# A nanobody at the strand and helix surface of TFB5

The target was TFB5, a subunit of general transcription and DNA repair factor IIH, from Streptophyta: MVNALKGILIECDIPMKQFIVSINDQLPNAQKFIIYDLDDTHLFVQPHVADMLQNKVKDFLDKITYEKPA

The starting binder was a nanobody: QVQLQESGGGTVQPGGSLKLSCSAAPERMVIIINMGWFRQAPGQEREFVAGINTFLGTAYYADSVKGRFTISRDNAMNAVYLQMNSVKAEDTAVYYCAASLRYRRLTSPEDVSYWGQGTQVTVSS

The two are predicted to dock like this:
Amino acid sequence: MVNALKGILIECDIPMKQFIVSINDQLPNAQKFIIYDLDDTHLFVQPHVADMLQNKVKDFLDKITYEKPA
Amino acid sequence: QVQLQESGGGTVQPGGSLKLSCSAAPERMVIIINMGWFRQAPGQEREFVAGINTFLGTAYYADSVKGRFTISRDNAMNAVYLQMNSVKAEDTAVYYCAASLRYRRLTSPEDVSYWGQGTQVTVSS
């Protein structure tokens, strides 16, 4: 068995990926959660951050609600 | 990949009710921002019916179904529902579940990231 199966593949839109990457970039190196930045719409991340990311996505969407998104 | 599976289609009399369901079964975490329903009658283009923001819970409708159809999402589920009340002959169509990764409202086929296979709704006396 290869150790590379310890993460979660995330698929999302380009602006959402940029948001997730920005969260990761603001963290200290020991707390960064992106394992692979695969392409414009895919990330491979540590599995323990799934709930945190869901909450951050909700907060982001609340801030850019109906009349604000492009 | 997201697999969308519709159910609940069938035949219903005018004025009747029908509830459609759509479940999503992704292999991985896919951040689906909007889900909804489109429909296509024979010889017509797919048209928007109803949509919902899966994080905020905001529902939105085509004018032709407002007050008659209700879209909802189960809090714990990968599912959305379309409650169709007071159905009319013009509601006859194949209904497609749709999912979008975009945060703008899912009102155009061009915004759809994943389509279901469709379920037939027939309104006949």

The site combined a target strand (I8 to E11), the loop after it (C12, D13) and helical surfaces, including M16 and the stretch from A50 to T65. The nanobody's CDR1 paired with the strand through backbone hydrogen bonds, CDR2 lay against the helix around L61, and CDR3 reached the loop and I64. Residues are numbered sequentially along each chain, without an antibody numbering scheme.

All structures and changes in binding were computed, and none was measured. Each round made one substitution in the reference, the best design up to that point.

## CDR2 and the helix

Against the starting reference, the L56V variant lost on predicted affinity. Leucine had touched target L61 and D62, whereas valine met only D62. The shorter side chain probably could not reach the hydrophobic surface of L61.

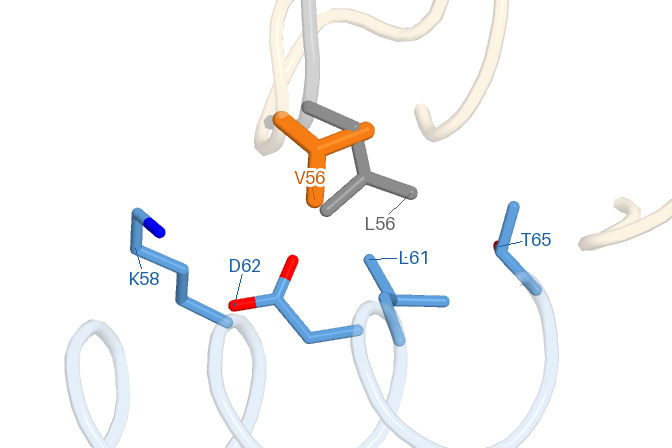
L56V beside target K58, L61, D62 and T65, with the old side chain in gray, the new one in orange and target residues in blue. Only one of the repeated predictions is pictured each time, with dashes for its possible hydrogen bonds; the text counts only contacts that most of the models share.

Following F55Y, the binder was predicted to bind more strongly, and this variant became the reference. Tyrosine preserved the ring's contacts with target Q54, V57, K58 and L61 and added a hydrogen bond to Q54. Its hydroxyl apparently supplied a polar interaction without sacrificing packing.

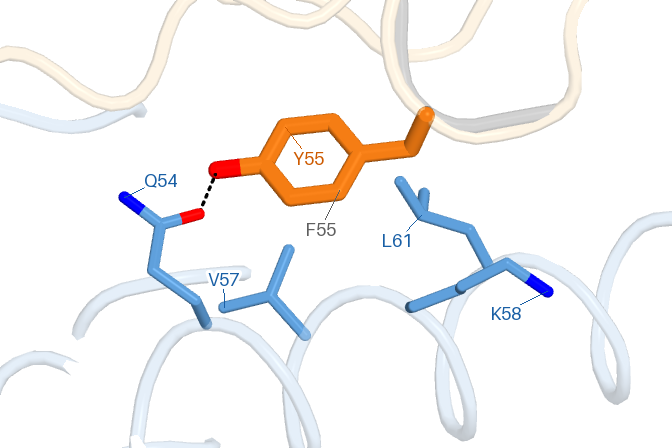
F55Y with target Q54, V57, K58 and L61.

For L56Q, the computed verdict was far worse. In the new reference, leucine rested against target L61, D62 and T65. Glutamine still touched T65 and hydrogen-bonded to it and to the L61 backbone, but gave up the other packing, while binder Y55 stopped packing against target Q54. The new bonds probably could not repay the lost nonpolar contact.

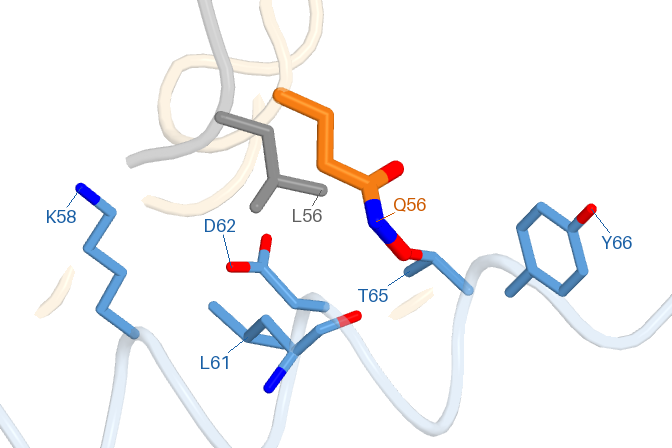
L56Q with target K58, L61, D62, T65 and Y66.

## The loop, the helical surfaces and the target's tail

The L101Y variant, altered in CDR3, fell far behind the reference in predicted affinity. Tyrosine met target E11, C12 and D13 just as leucine had. However, binder R28 lost its salt bridge to target E11, and binder I31 lost contact with target M16, suggesting that the larger ring disturbed nearby CDR1.

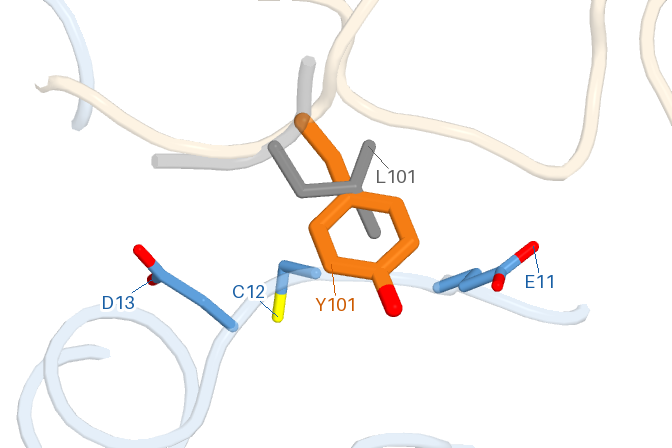
L101Y with target E11, C12 and D13.

After Y55N in CDR2, modelled binding was much weaker. Of the tyrosine's partners, asparagine kept only target L61, and it hydrogen-bonded to D62 instead of Q54. Binder Y103 picked up target P15, but binder I31 came away from target I10, and binder L56 from target L61 and D62. The ring seemed to help seat its neighbours as well as cover the helix.

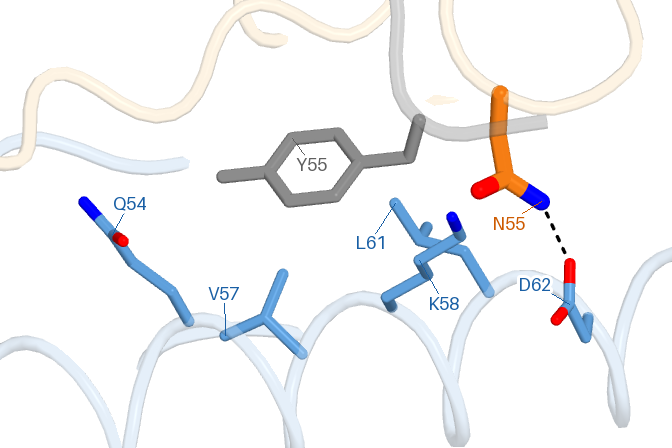
Y55N with target Q54, V57, K58, L61 and D62.

I31D in CDR1 was judged far worse in the prediction. Isoleucine had nestled among target I10, C12, M16 and V57, its backbone hydrogen-bonded to that of E11. With aspartate, the complex could not be modelled reliably. Burying a charge among such nonpolar groups would be costly, a likely explanation.

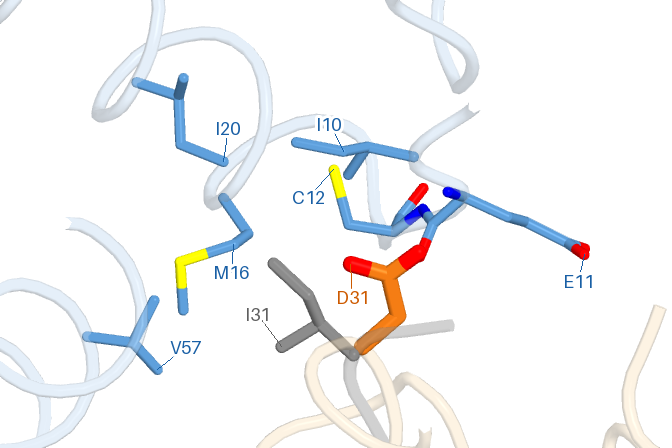
I31D laid onto the earlier design's pose, with target I10, E11, C12, M16, I20 and V57.

Against the reference, the R105F variant roughly tied on predicted affinity and was not carried forward. This CDR3 arginine had no lasting contact with the target, while phenylalanine lay against Y66, K68 and P69 near the target's C-terminus. Binder N53 also gained a hydrogen bond to target Y66, and binder Y103 touched target P15. The contacts did not explain why the extra surface brought no clear benefit.

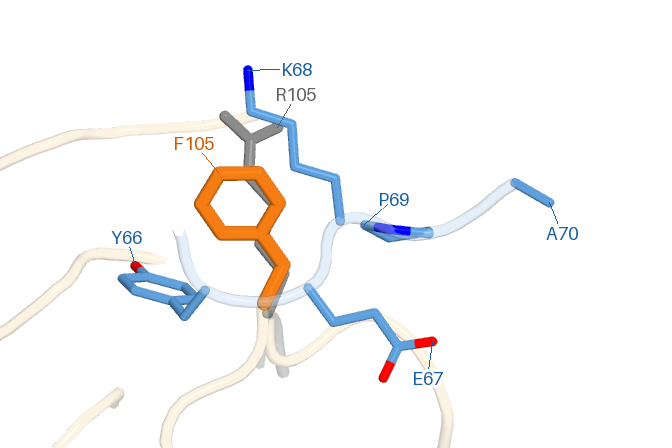
R105F with target Y66, E67, K68, P69 and A70.

## Between the strand and the helix

Following M29L in CDR1, the binder was expected to hold the target more weakly. Methionine had paired its backbone with target L9 and E11 while touching I10 and Q54. Leucine retained the pairing and I10 but missed Q54. A long, unbranched side chain may have been needed to span strand and helix.

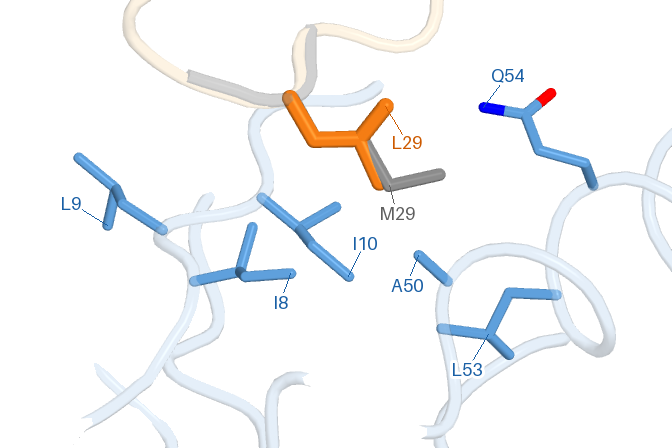
M29L with target I8, L9, I10, A50, L53 and Q54.

For L56S in CDR2, the prediction was far worse. Serine made no persistent contact where leucine had covered target L61, D62 and T65, and binder Y55 again ceased to pack against target Q54. Together with valine and glutamine, this suggested that the position needed both reach and hydrophobicity.

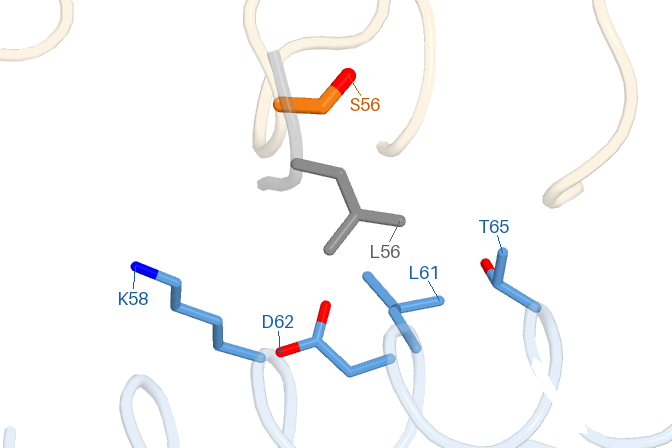
L56S with target K58, L61, D62 and T65.

The Y55A variant lost heavily to the reference on computed affinity. Alanine removed the ring that had spanned target Q54, V57, K58 and L61, along with the hydroxyl bonded to Q54, and no dependable binding arrangement emerged. As with asparagine, a small side chain seemed unable to replace that broad contact.

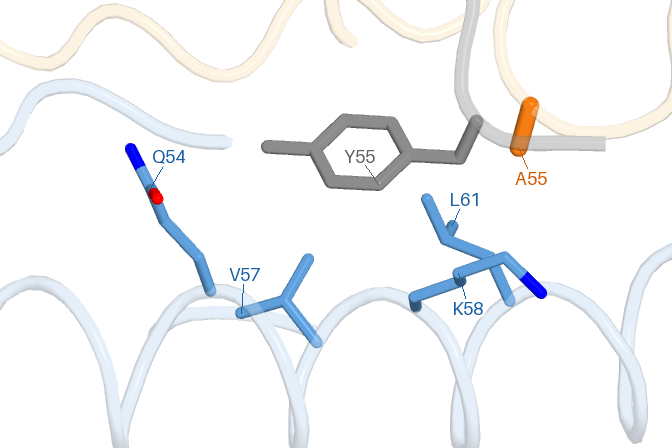
Y55A with target Q54, V57, K58 and L61.

With M29K, predicted binding weakened. The backbone bonds to target L9 and E11 survived, but the contacts with I10 and Q54 did not. Lysine is long and unbranched like methionine, so length alone appeared insufficient; its charged tip may have favored solvent.

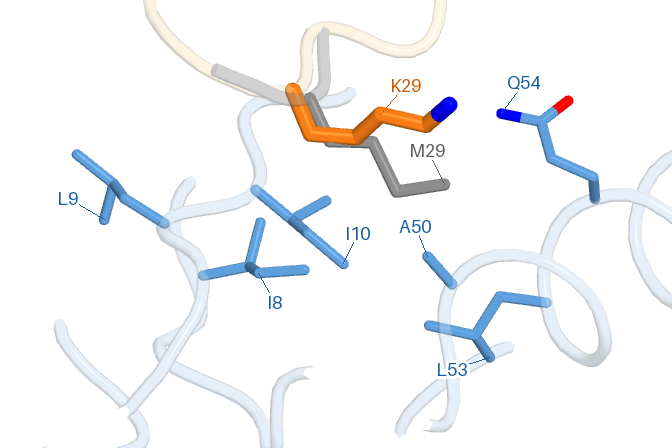
M29K with target I8, L9, I10, A50, L53 and Q54.

M29V drew a worse computed verdict. Valine kept the backbone pairing with target E11 but lost that with L9, as well as the contacts with I10 and Q54. Every replacement tried here had lost Q54, consistent with a need for methionine's flexible, nonpolar reach.

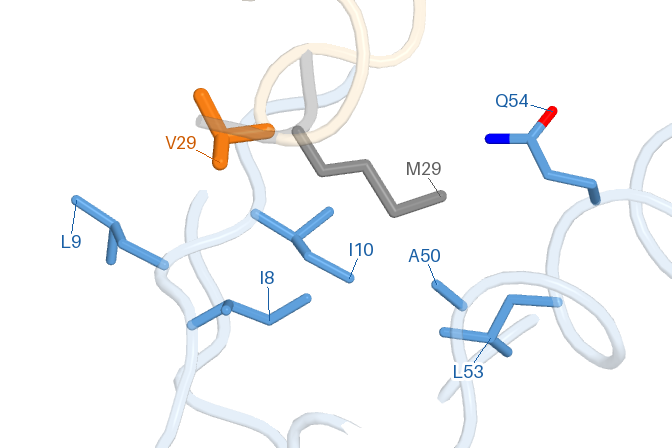
M29V with target I8, L9, I10, A50, L53 and Q54.

Against the reference, the I31H variant lost by a wide margin on predicted affinity. Histidine yielded no trustworthy model of the complex, whereas isoleucine had fitted among target I10, C12, M16 and V57. Histidine is often uncharged, so this result and that for aspartate suggested that the pocket resisted polarity or a different shape, and not merely charge.

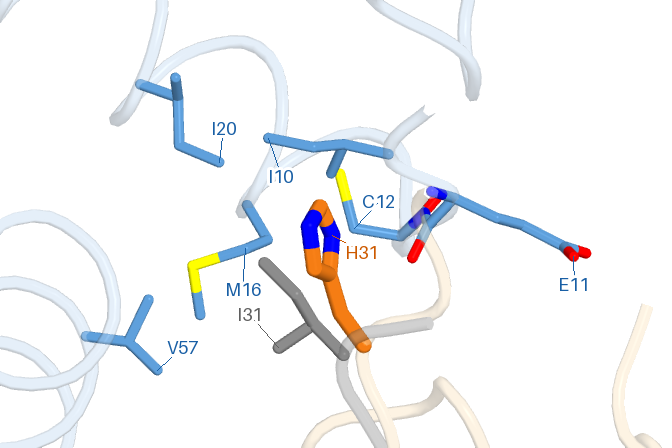
I31H laid onto the earlier design's pose, with target I10, E11, C12, M16, I20 and V57.

## CDR1 around E11 and L61

Following V30L, the binder was predicted to bind more weakly. Both valine and leucine touched target E11, so the contacts offered no explanation. Valine's general preference for extended backbones may have suited this strand-paired segment.

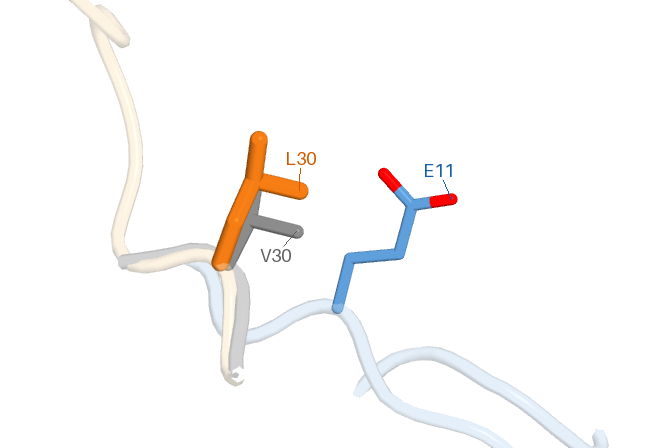
V30L with target E11.

For R28Y, the computed verdict was better, and the variant became the reference. Arginine had leaned on target L9 and formed a salt bridge with E11. Tyrosine lay against both residues and hydrogen-bonded to E11. Exposed salt bridges often contribute little because water competes for the charges, so a rigid ring offering both packing and a hydrogen bond may have been the better partner.

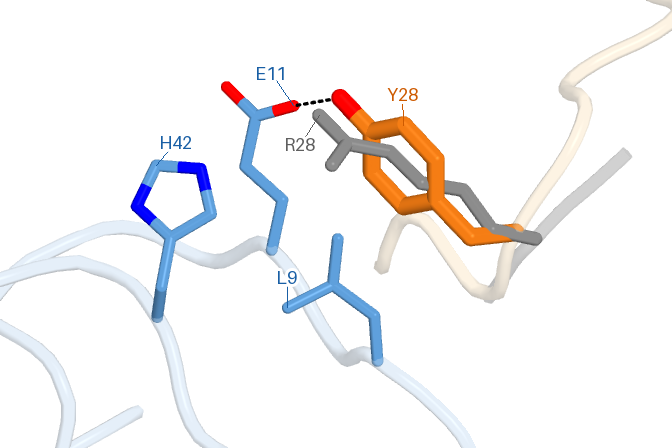
R28Y with target L9, E11 and H42.

The I33M variant trailed this new reference in predicted affinity. Isoleucine had touched target L61, and methionine reached M16 as well. The added contact did not account for the decline, though ordering a more flexible side chain may have carried a cost.

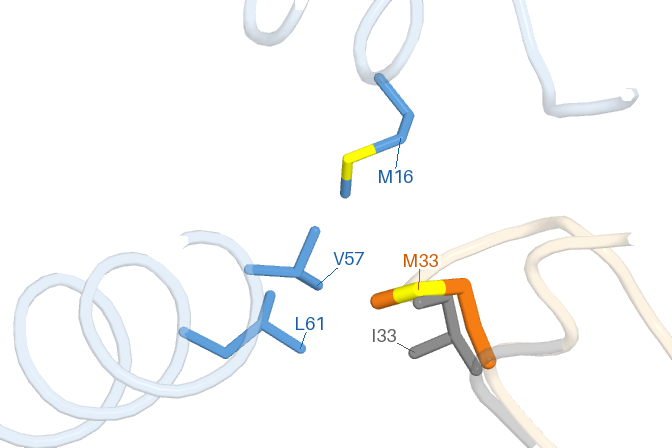
I33M with target M16, V57 and L61.

## The assembled interface

The best design carried F55Y and R28Y. It was predicted to bind far better than the start, and its interface was modelled with confidence.

Its sequence was: QVQLQESGGGTVQPGGSLKLSCSAAPEYMVIIINMGWFRQAPGQEREFVAGINTYLGTAYYADSVKGRFTISRDNAMNAVYLQMNSVKAEDTAVYYCAASLRYRRLTSPEDVSYWGQGTQVTVSS

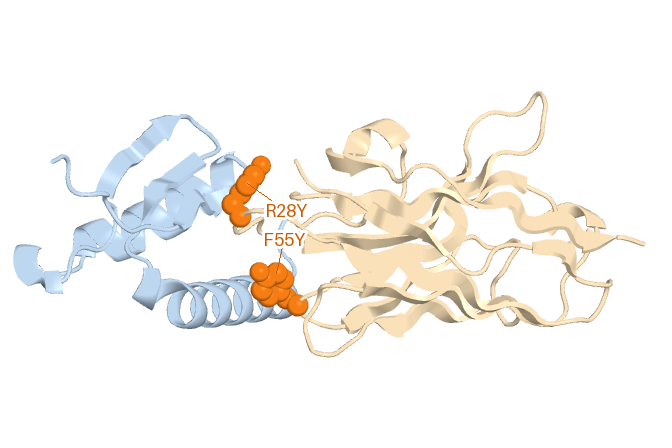
The whole final complex, with the target in pale blue, the binder in pale orange and the side chains changed from the start as orange spheres.

## What this target wants from a binder

Along the target's strand, the predictions favored backbone pairing through binder M29 and I31, each with a well-fitted hydrophobic side chain. Methionine at 29 bridged target I10 and Q54, and isoleucine at 31 occupied the pocket of target I10, C12, M16 and V57. Beside them, tyrosine was preferred to arginine at binder position 28, covering target L9 and hydrogen-bonding to E11.

On the helix, the predictions favored an aromatic ring at binder position 55, with tyrosine best placed to bond to target Q54, and leucine at 56 against target L61, D62 and T65. Binder V30, I33 and L101 were each preferred to the one longer or bulkier alternative tried.

The models argued against polar or charged residues at binder position 31, small or polar ones at 55 and 56, and branched or charged ones at 29. Extra contact at 33 or 105 earned no predicted gain. The favored substitutions kept the existing packing and placed a hydrogen-bonding group alongside it.